# Binder variants against a Cytophagales ketosteroid isomerase-like protein

The target was a ketosteroid isomerase-like protein from Cytophagales.

Target sequence: MKQNLLLSFSVLLICFSSALAQKKTTAQQEVEKMVVLFFDALTEADMPKLRQTCTDDFLLLEDGEVWNLDTLQAKLAGGRPADFKRVNSFDFFRTDVRGDVAWLAYENTAVITRGQRERTIRWLESAVLEKTKRGWRLRVLHSTVIRDKP

Starting binder: MREEVEDEAVFFLQASFSKGEAEAFAESLFRDYPGYREMLERGLAAARDLFDRGIYDPDERARIIRRYLRR

Structure prediction before any mutation:
């Protein structure tokens, strides 16, 4: 009877551990949220908010170009058209955290709307984050537009 | 119809952050408005050129793109 009770307890622990292993950790949730907040700031043309999601030496690599926060500030300086709407959604394929470094791979989809017209852009993206004393911050973002094939 | 196509093209092309985004928007516009392809190609060319010139202001980009559509 002791061995059967011990086996039942071990099976329960394994099932419990498996259920816990399916959840994202707090760190995984935090780094994914930082990506979301970066794109929220981009949509809002809110440069102070954008800087808060990034390290000071942040770089965005896109379309053969390298952008820093000053480049992004210049791109956002005029704001958005009055009827501009952008909604991003994310499919995170990989969210890895090791110590104070995290790296993500994901698909990013933006639906951009003017009145009744909408168009969609999709990217494959990767991001590297660093845990600072103020929390997780984006350090590198690399983005490649997904195009329809001819 | 033409003015509506122009307005849509101006909005989405000026909203792009990169040449890749401008090209993606243009491809979707080509599919929806095949009769306007030559006009829309001028708009795309303008949007690409504005990145090389470092022109980011949305109102200035919109004015220049519209001018190219109407050539």
């Amino acid at each position: 009877m002791k061995q059967n009770l011990l086996l039942s307890f071990s099976v329960l622990l394994i099932c419990f551990s498996s259920a816990l292993a399916q959840k994202k950790t707090t760190a995984q949730q935090e780094v994914e949220k930082m990506v979301v907040l970066f794109f929220d700031a981009l949509t809002e043309a809110d440069m102070p908010k954008l800087r808060q999601t990034c390290t000071d030496d942040f770089l965005l690599l896109e379309d053969g170009e390298v952008w820093n926060l000053d480049t992004l500030q210049a791109k956002l300086a005029g704001g958005r058209p009055a009827d501009f709407k952008r909604v991003n959604s994310f499919d995170f394929f990989r969210t890895d955290v090791r110590g104070d470094v995290a790296w993500l791979a994901y698909e990013n989809t933006a639906v951009i709307t003017r009145g009744q017209r909408e168009r969609t852009i999709r990217w494959l993206e990767s991001a590297v984050l660093e845990k600072t004393k103020r929390g997780w911050r984006l350090r590198v973002l690399h983005s490649t537009v997904i195009r329809d094939k001819p | 119809m033409r003015e509506e196509v122009e307005d849509e093209a101006v909005f989405f092309l000026q909203a792009s952050f990169s040449k890749g985004e401008a090209e993606a928007f243009a491809e979707s516009l080509f599919r929806d408005y095949p009769g306007y392809r030559e006009m829309l190609e001028r708009g795309l060319a303008a949007a690409r050129d504005l990145f090389d010139r470092g022109i980011y202001d949305p109102d200035e980009r919109a004015r220049i793109i519209r001018r190219y559509l109407r050539r």

All structures and outcomes were computed, not measured, with each effect judged by comparing predicted interfaces.

## Acidic residues of helices 1 and 2

The first variant, E21→R, replaced a binder glutamate that lay against target I121 and W123, close to the like-charged E62. Predicted binding was far weaker, so the starting design remained the current lead. The arginine formed a salt bridge with target E62 but approached target R86, perhaps trading one repulsion for a costlier one.

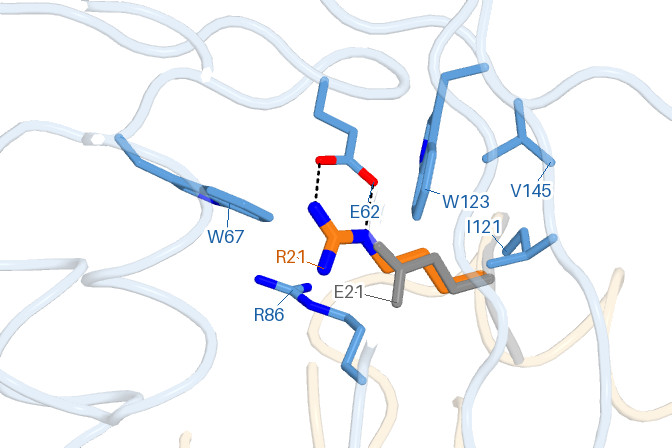
E21→R, with the old side chain in gray, the new in orange, and target residues including E62, R86, I121 and W123 in blue. Here and below, any dashes link polar atoms that lie close in one sampled model; the description keeps to bonds found in a majority of the models.

D7→E lengthened a helix 1 residue joined to target R114 by a backbone hydrogen bond. Predicted affinity decreased. The glutamate found no stable partner and the binder sat differently, suggesting that the shorter acid fitted better.

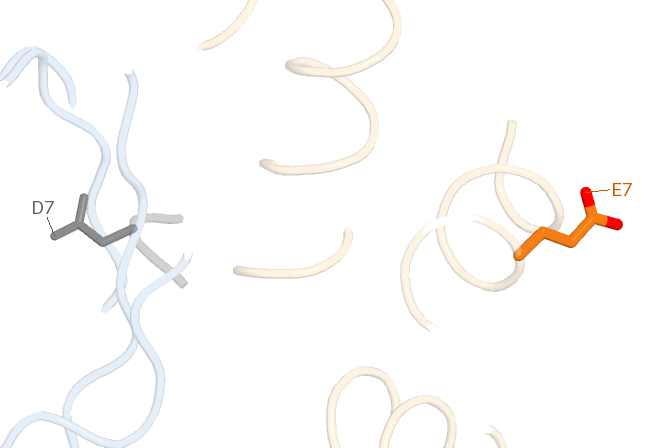
D7→E, with the old binder overlaid on the new pose and no target residue near enough to draw.

## The face against target F84, I112 and R119

F11→H/F12→M/Q14→N/S28→E came next. Binder F11 had rested on target P81, F84, T113 and R114, and F12 on target I112 and R117–R119. Q14 grazed target P81, and S28 hydrogen-bonded to target R119. The modelled interaction got much weaker. H11 touched only target D83 and R114, M12 and E28 only R119, and N14 nothing consistently. Lost aromatic packing and hydrogen bonds may both have contributed.

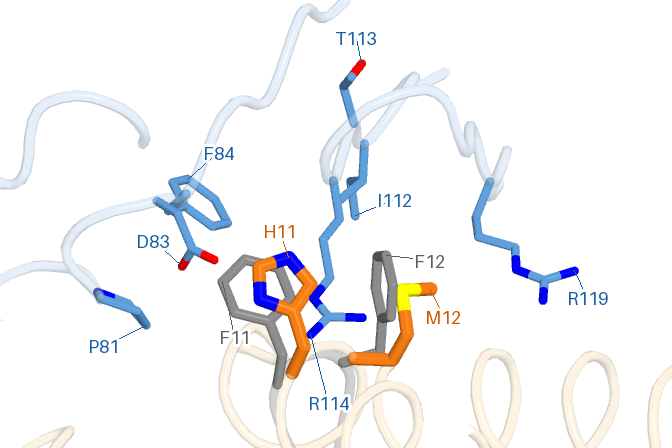
F11→H/F12→M among target P81, D83, F84, I112, R114 and R119.

R31→L removed the binder's salt bridge to target D148. Predicted affinity was essentially unchanged, and the change was not kept. Leucine made no lasting contact, while binder Y33 gained a hydrogen bond to target R117, so the bridge seemed dispensable.

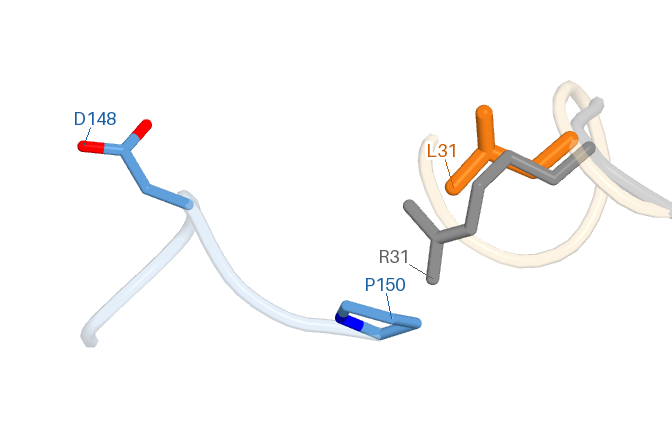
R31→L near target D148 and P150.

In F12→W/F17→I/S18→R/K19→Y, the changes extended from F12, on target I112 and R117–R119, through the following loop. F17 had contacted target L42, K75, L76 and R80, S18 target E62 and W67, and K19 target D63. Predicted binding was much weaker. W12 stayed well packed, but I17 and Y19 only skimmed the target, and R18 lost the hydrogen bond to target E62. A loosened loop was a plausible cause.

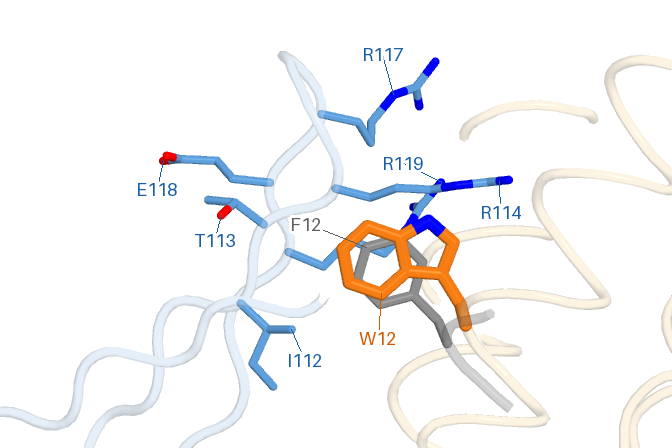
F12→W against target I112, R114, R117 and R119.

## Target loops and the K75 helix

G20→Y/Y33→F/F51→W/P58→L altered scattered binder sites. G20 had a backbone hydrogen bond to target D63, Y33 brushed target R117 and R119, F51 brushed target K75, and P58 lay on target G78. The set was expected to reduce affinity. Y20 packed against target D63 without that bond, F33 stayed peripheral, W51 leaned on target K75, and L58 reached target G78–P81. Binder F12 and K19 lost contacts, which may have outweighed the gains.

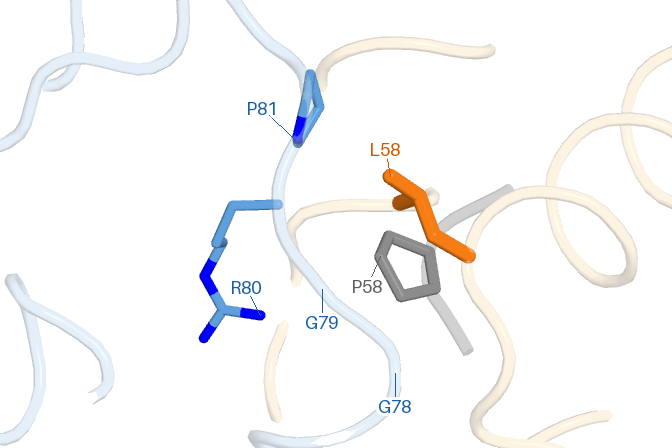
P58→L beside target G78, G79, R80 and P81.

E21→I/E23→R/E27→Q/S28→P reworked helix 2. E21 had touched target I121 and W123, E23 formed a salt bridge with target R147, E27 grazed target R147 and D148, and S28 bonded to target R119. Predicted affinity fell sharply, and the binder could not be placed reliably. Proline may have disrupted the helix, or R23 may have repelled target R147.

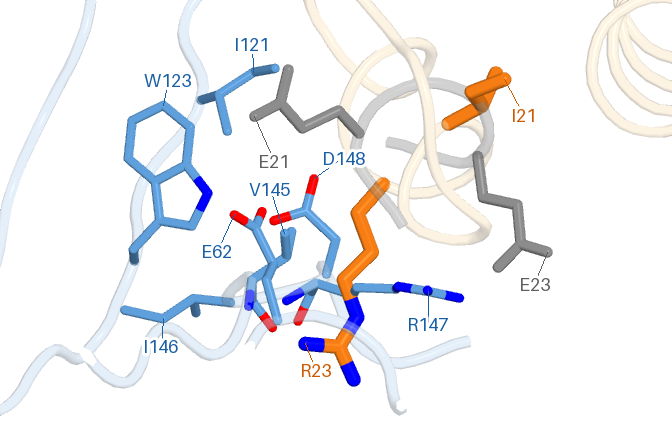
E21→I/E23→R overlaid on the earlier pose, near target E62, I121, W123 and R147.

F51→L shrank a helix 3 residue at the fringe of target K75. Predicted binding was stronger, and this variant became the current lead. Leucine was equally peripheral, but binder E27 gained a salt bridge to target R147 and Y33 a hydrogen bond to target R117. Each had also appeared in a discarded variant, so contacts alone did not explain the gain.

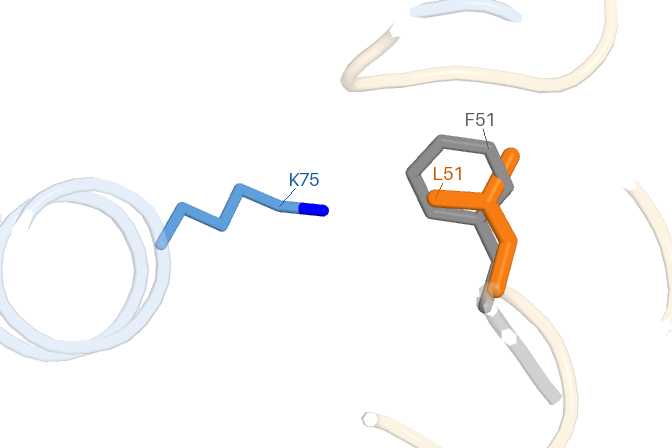
F51→L next to target K75.

## Helix 1, the loop and helix 2

F11→W enlarged the ring lying on target P81, F84, T113 and R114. The modelled interaction got weaker. The binder adopted another pose, with W11 against target D63, possibly because the larger ring fitted poorly among its existing neighbours.

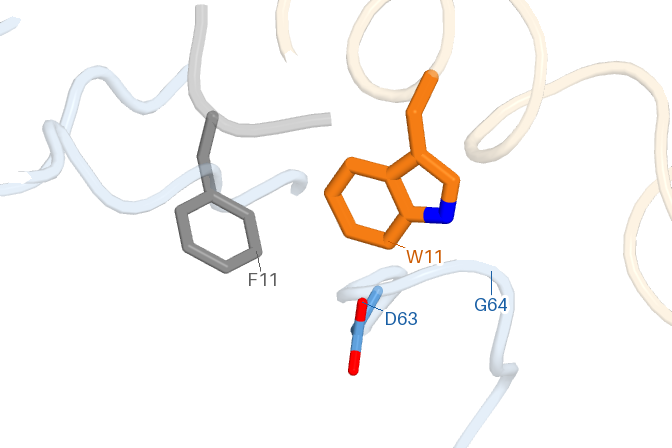
F11→W near target D63 and G64, with the old binder overlaid on the new pose.

E4→D shortened a binder residue with no regular target partner. Predicted affinity decreased. In the altered pose D4 just reached target R147, which offered no clear explanation.

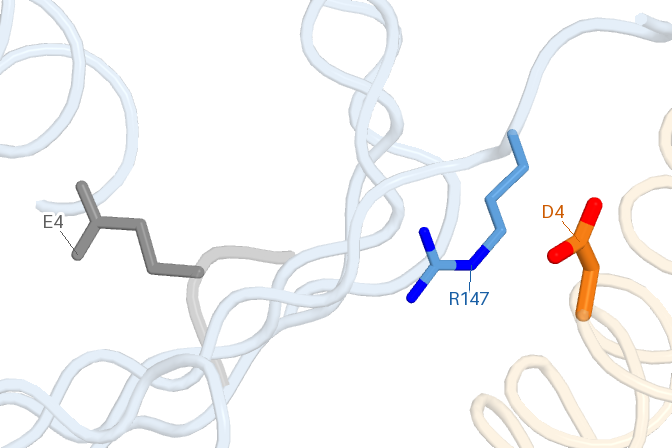
E4→D near target R147, with the old binder superimposed on the new pose.

S16→P changed a loop residue that also lacked a steady partner. Predicted binding stayed about level, and the current lead was retained. Proline did not engage the target either, although binder E21 gained a hydrogen bond to target W123. The loop apparently tolerated the stiffer residue.

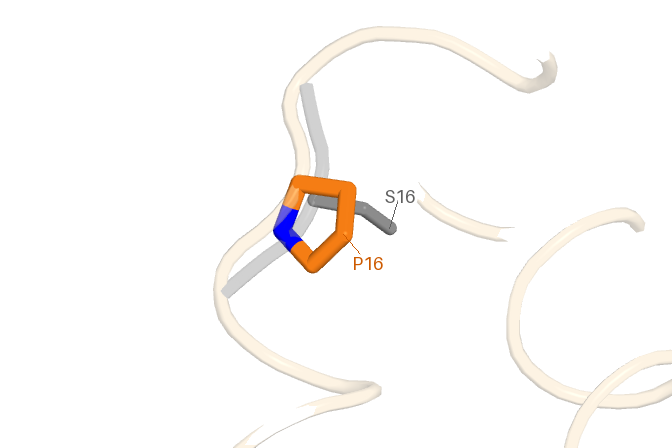
S16→P, with no target residue near enough to draw.

G20→S/E27→M/R31→D/L51→I followed. In the current lead, G20 bonded to target D63, E27 paired with target R147, R31 had no stable contact, and L51 grazed target K75. The combination was expected to reduce affinity. S20 hydrogen-bonded to target D63 and touched V145, M27 and D31 were unengaged, and I51 brushed target E65. The lost salt bridge or crowding at binder position 20 might have been responsible.

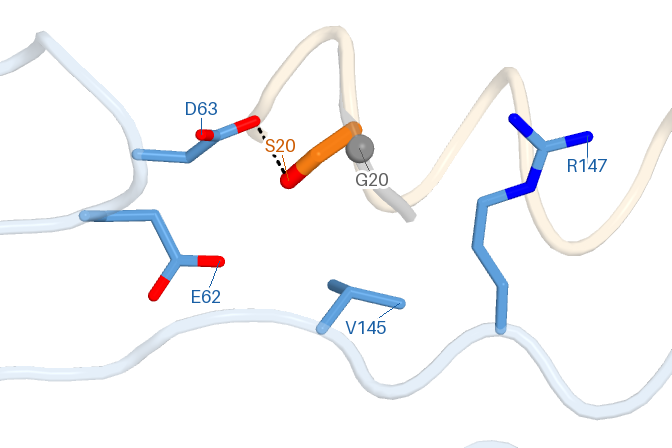
G20→S among target E62, D63, V145 and R147.

F11→W/A15→L/S16→P/F25→I joined two earlier changes with two new ones. F11 had lain on target P81, F84, T113 and R114, A15 scarcely reached target F84, S16 was free, and F25 covered target I112, R119 and I121. Predicted affinity increased, and all four changes entered the current lead.

W11 kept the old ring's partners and added target I112, while L15 packed against target P81, F84 and I112. P16 remained free, and I25 retained only target I121. Since tryptophan alone had been unfavourable and proline neutral, L15 or I25 may have helped the larger ring settle on this hydrophobic patch, but neither was tested alone.

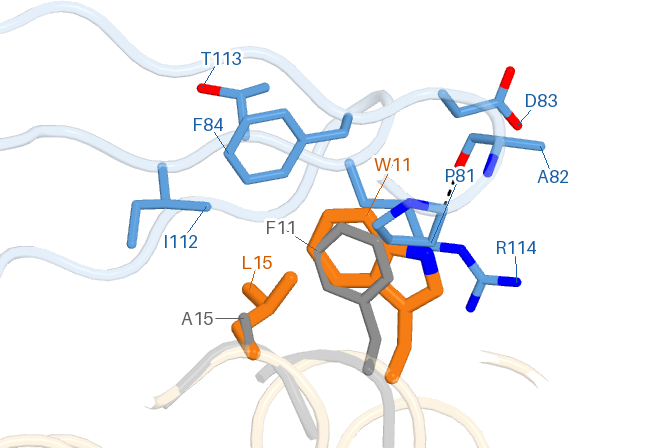
F11→W/A15→L against target P81, F84, I112, T113 and R114.

## The arginine-rich edge and the aromatics beside K75

E8→D/E23→K/E27→K/D32→N changed four binder acids. E8 had formed salt bridges with target R117 and R119, E23 with target R147, and D32 with target R119, while E27 skimmed target R147 and D148. Predicted binding was weaker. The pose shifted and none of the replacements held a contact, consistent with a poorer charge match to the target's arginines.

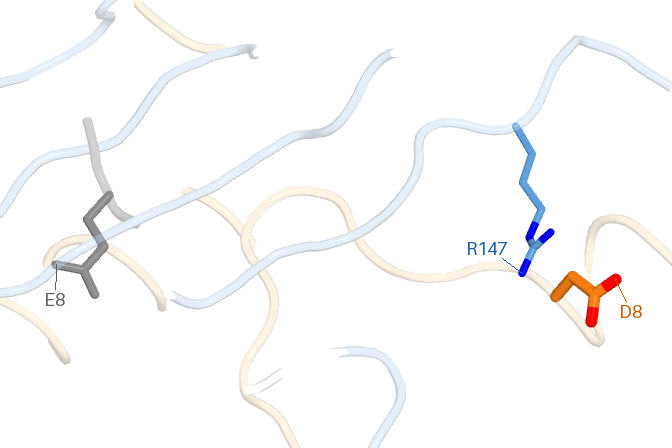
E8→D near target R147, with the old binder overlaid on the new pose.

Y56→I replaced a binder loop tyrosine that rested on target A74 and K75 and hydrogen-bonded to the latter. The modelled interaction got far weaker. The binder moved, leaving I56 in faint contact with target K149. The tyrosine's ring and hydrogen bond had probably helped fix the orientation.

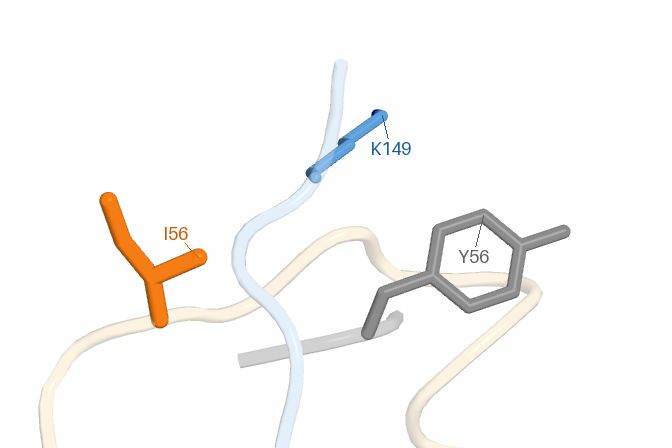
Y56→I near target K149, with the old binder superimposed on the new pose.

E8→A/L15→V/K19→E/E23→F involved the two glutamates paired with target R117, R119 and R147, along with L15 on target P81, F84 and I112, and K19 at the edge of target D63. A large drop in predicted affinity followed, with no dependable pose from which to read contacts. Lost salt bridges, thinner packing and a new acid near target D63 were all possible causes.

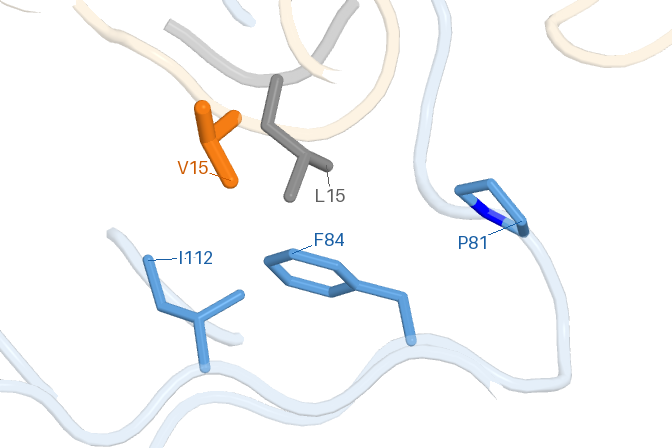
L15→V with target P81, F84 and I112.

E23→Q neutralised a binder residue that packed and paired with target R147. This was expected to reduce affinity. Glutamine held no contact in the resulting, different pose. Because it is similar in size to glutamate, the charge probably mattered.

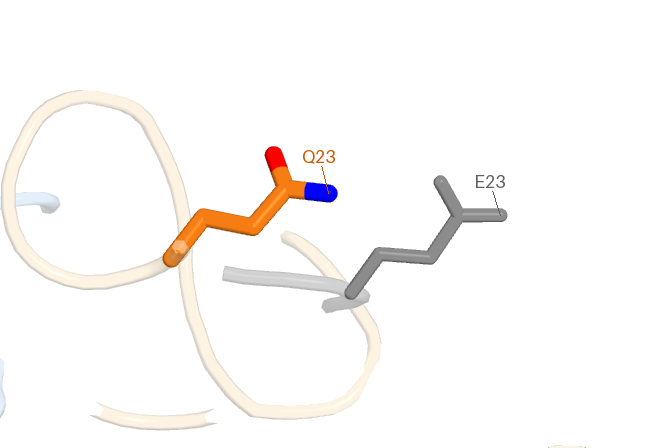
E23→Q, with the old binder overlaid on the new pose and no target residue within drawing range.

F17→L removed a binder ring set against target W67, K75 and L76, at a position with a backbone hydrogen bond to K75. Predicted binding was far weaker. The binder repositioned, with L17 on target V66. Isoleucine had also lost packing here, among other changes, suggesting that this site suited a broad aromatic ring better than a branched chain.

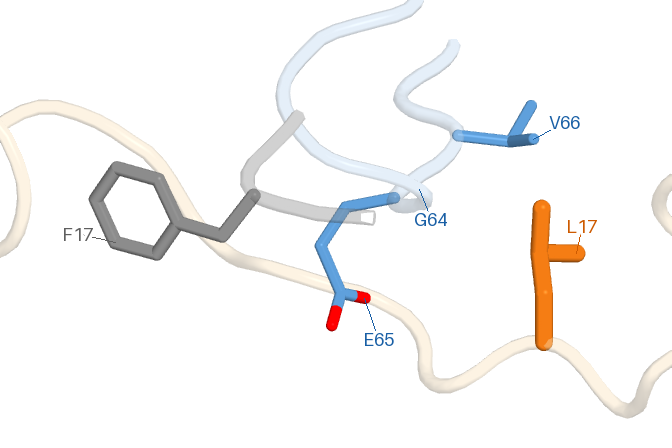
F17→L near target G64, E65 and V66, with the old binder overlaid on the new pose.

## The whole interface

The best design carried F11→W/A15→L/S16→P/F25→I/F51→L. Its interface was modelled with confidence, and its predicted binding was far stronger than that of the starting binder.

Final binder: MREEVEDEAVWFLQLPFSKGEAEAIAESLFRDYPGYREMLERGLAAARDLLDRGIYDPDERARIIRRYLRR

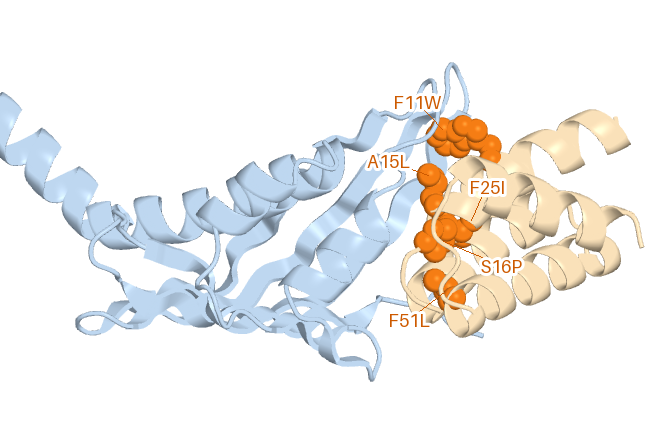
The final complex, with the target pale blue, the binder pale orange, and side chains that differ from the start as orange spheres.

The predictions favour a hydrophobic helix 1 face, with binder W11, F12 and L15 covering target P81, F84, I112 and nearby strand residues. Tryptophan at 11 is favoured only in the combination with L15, P16 and I25. Around target K75, they favour aromatics at binder positions 17 and 56, and leucine over phenylalanine at the peripheral position 51.

They also favour acids facing the target's arginines, most clearly binder E23 at target R147, with D7 at R114 and, on evidence from combined changes, E8 and D32 around R117 and R119. Small binder G20 and hydrogen-bonding S28 appear worth keeping, though neither was changed alone, whereas positions 16 and 31 look more tolerant.

The predictions argue against branched aliphatic replacements for binder F17 or Y56, arginine at 21, loss of charge at 23, and assuming that swaps between aspartate and glutamate at 4 or 7 are harmless.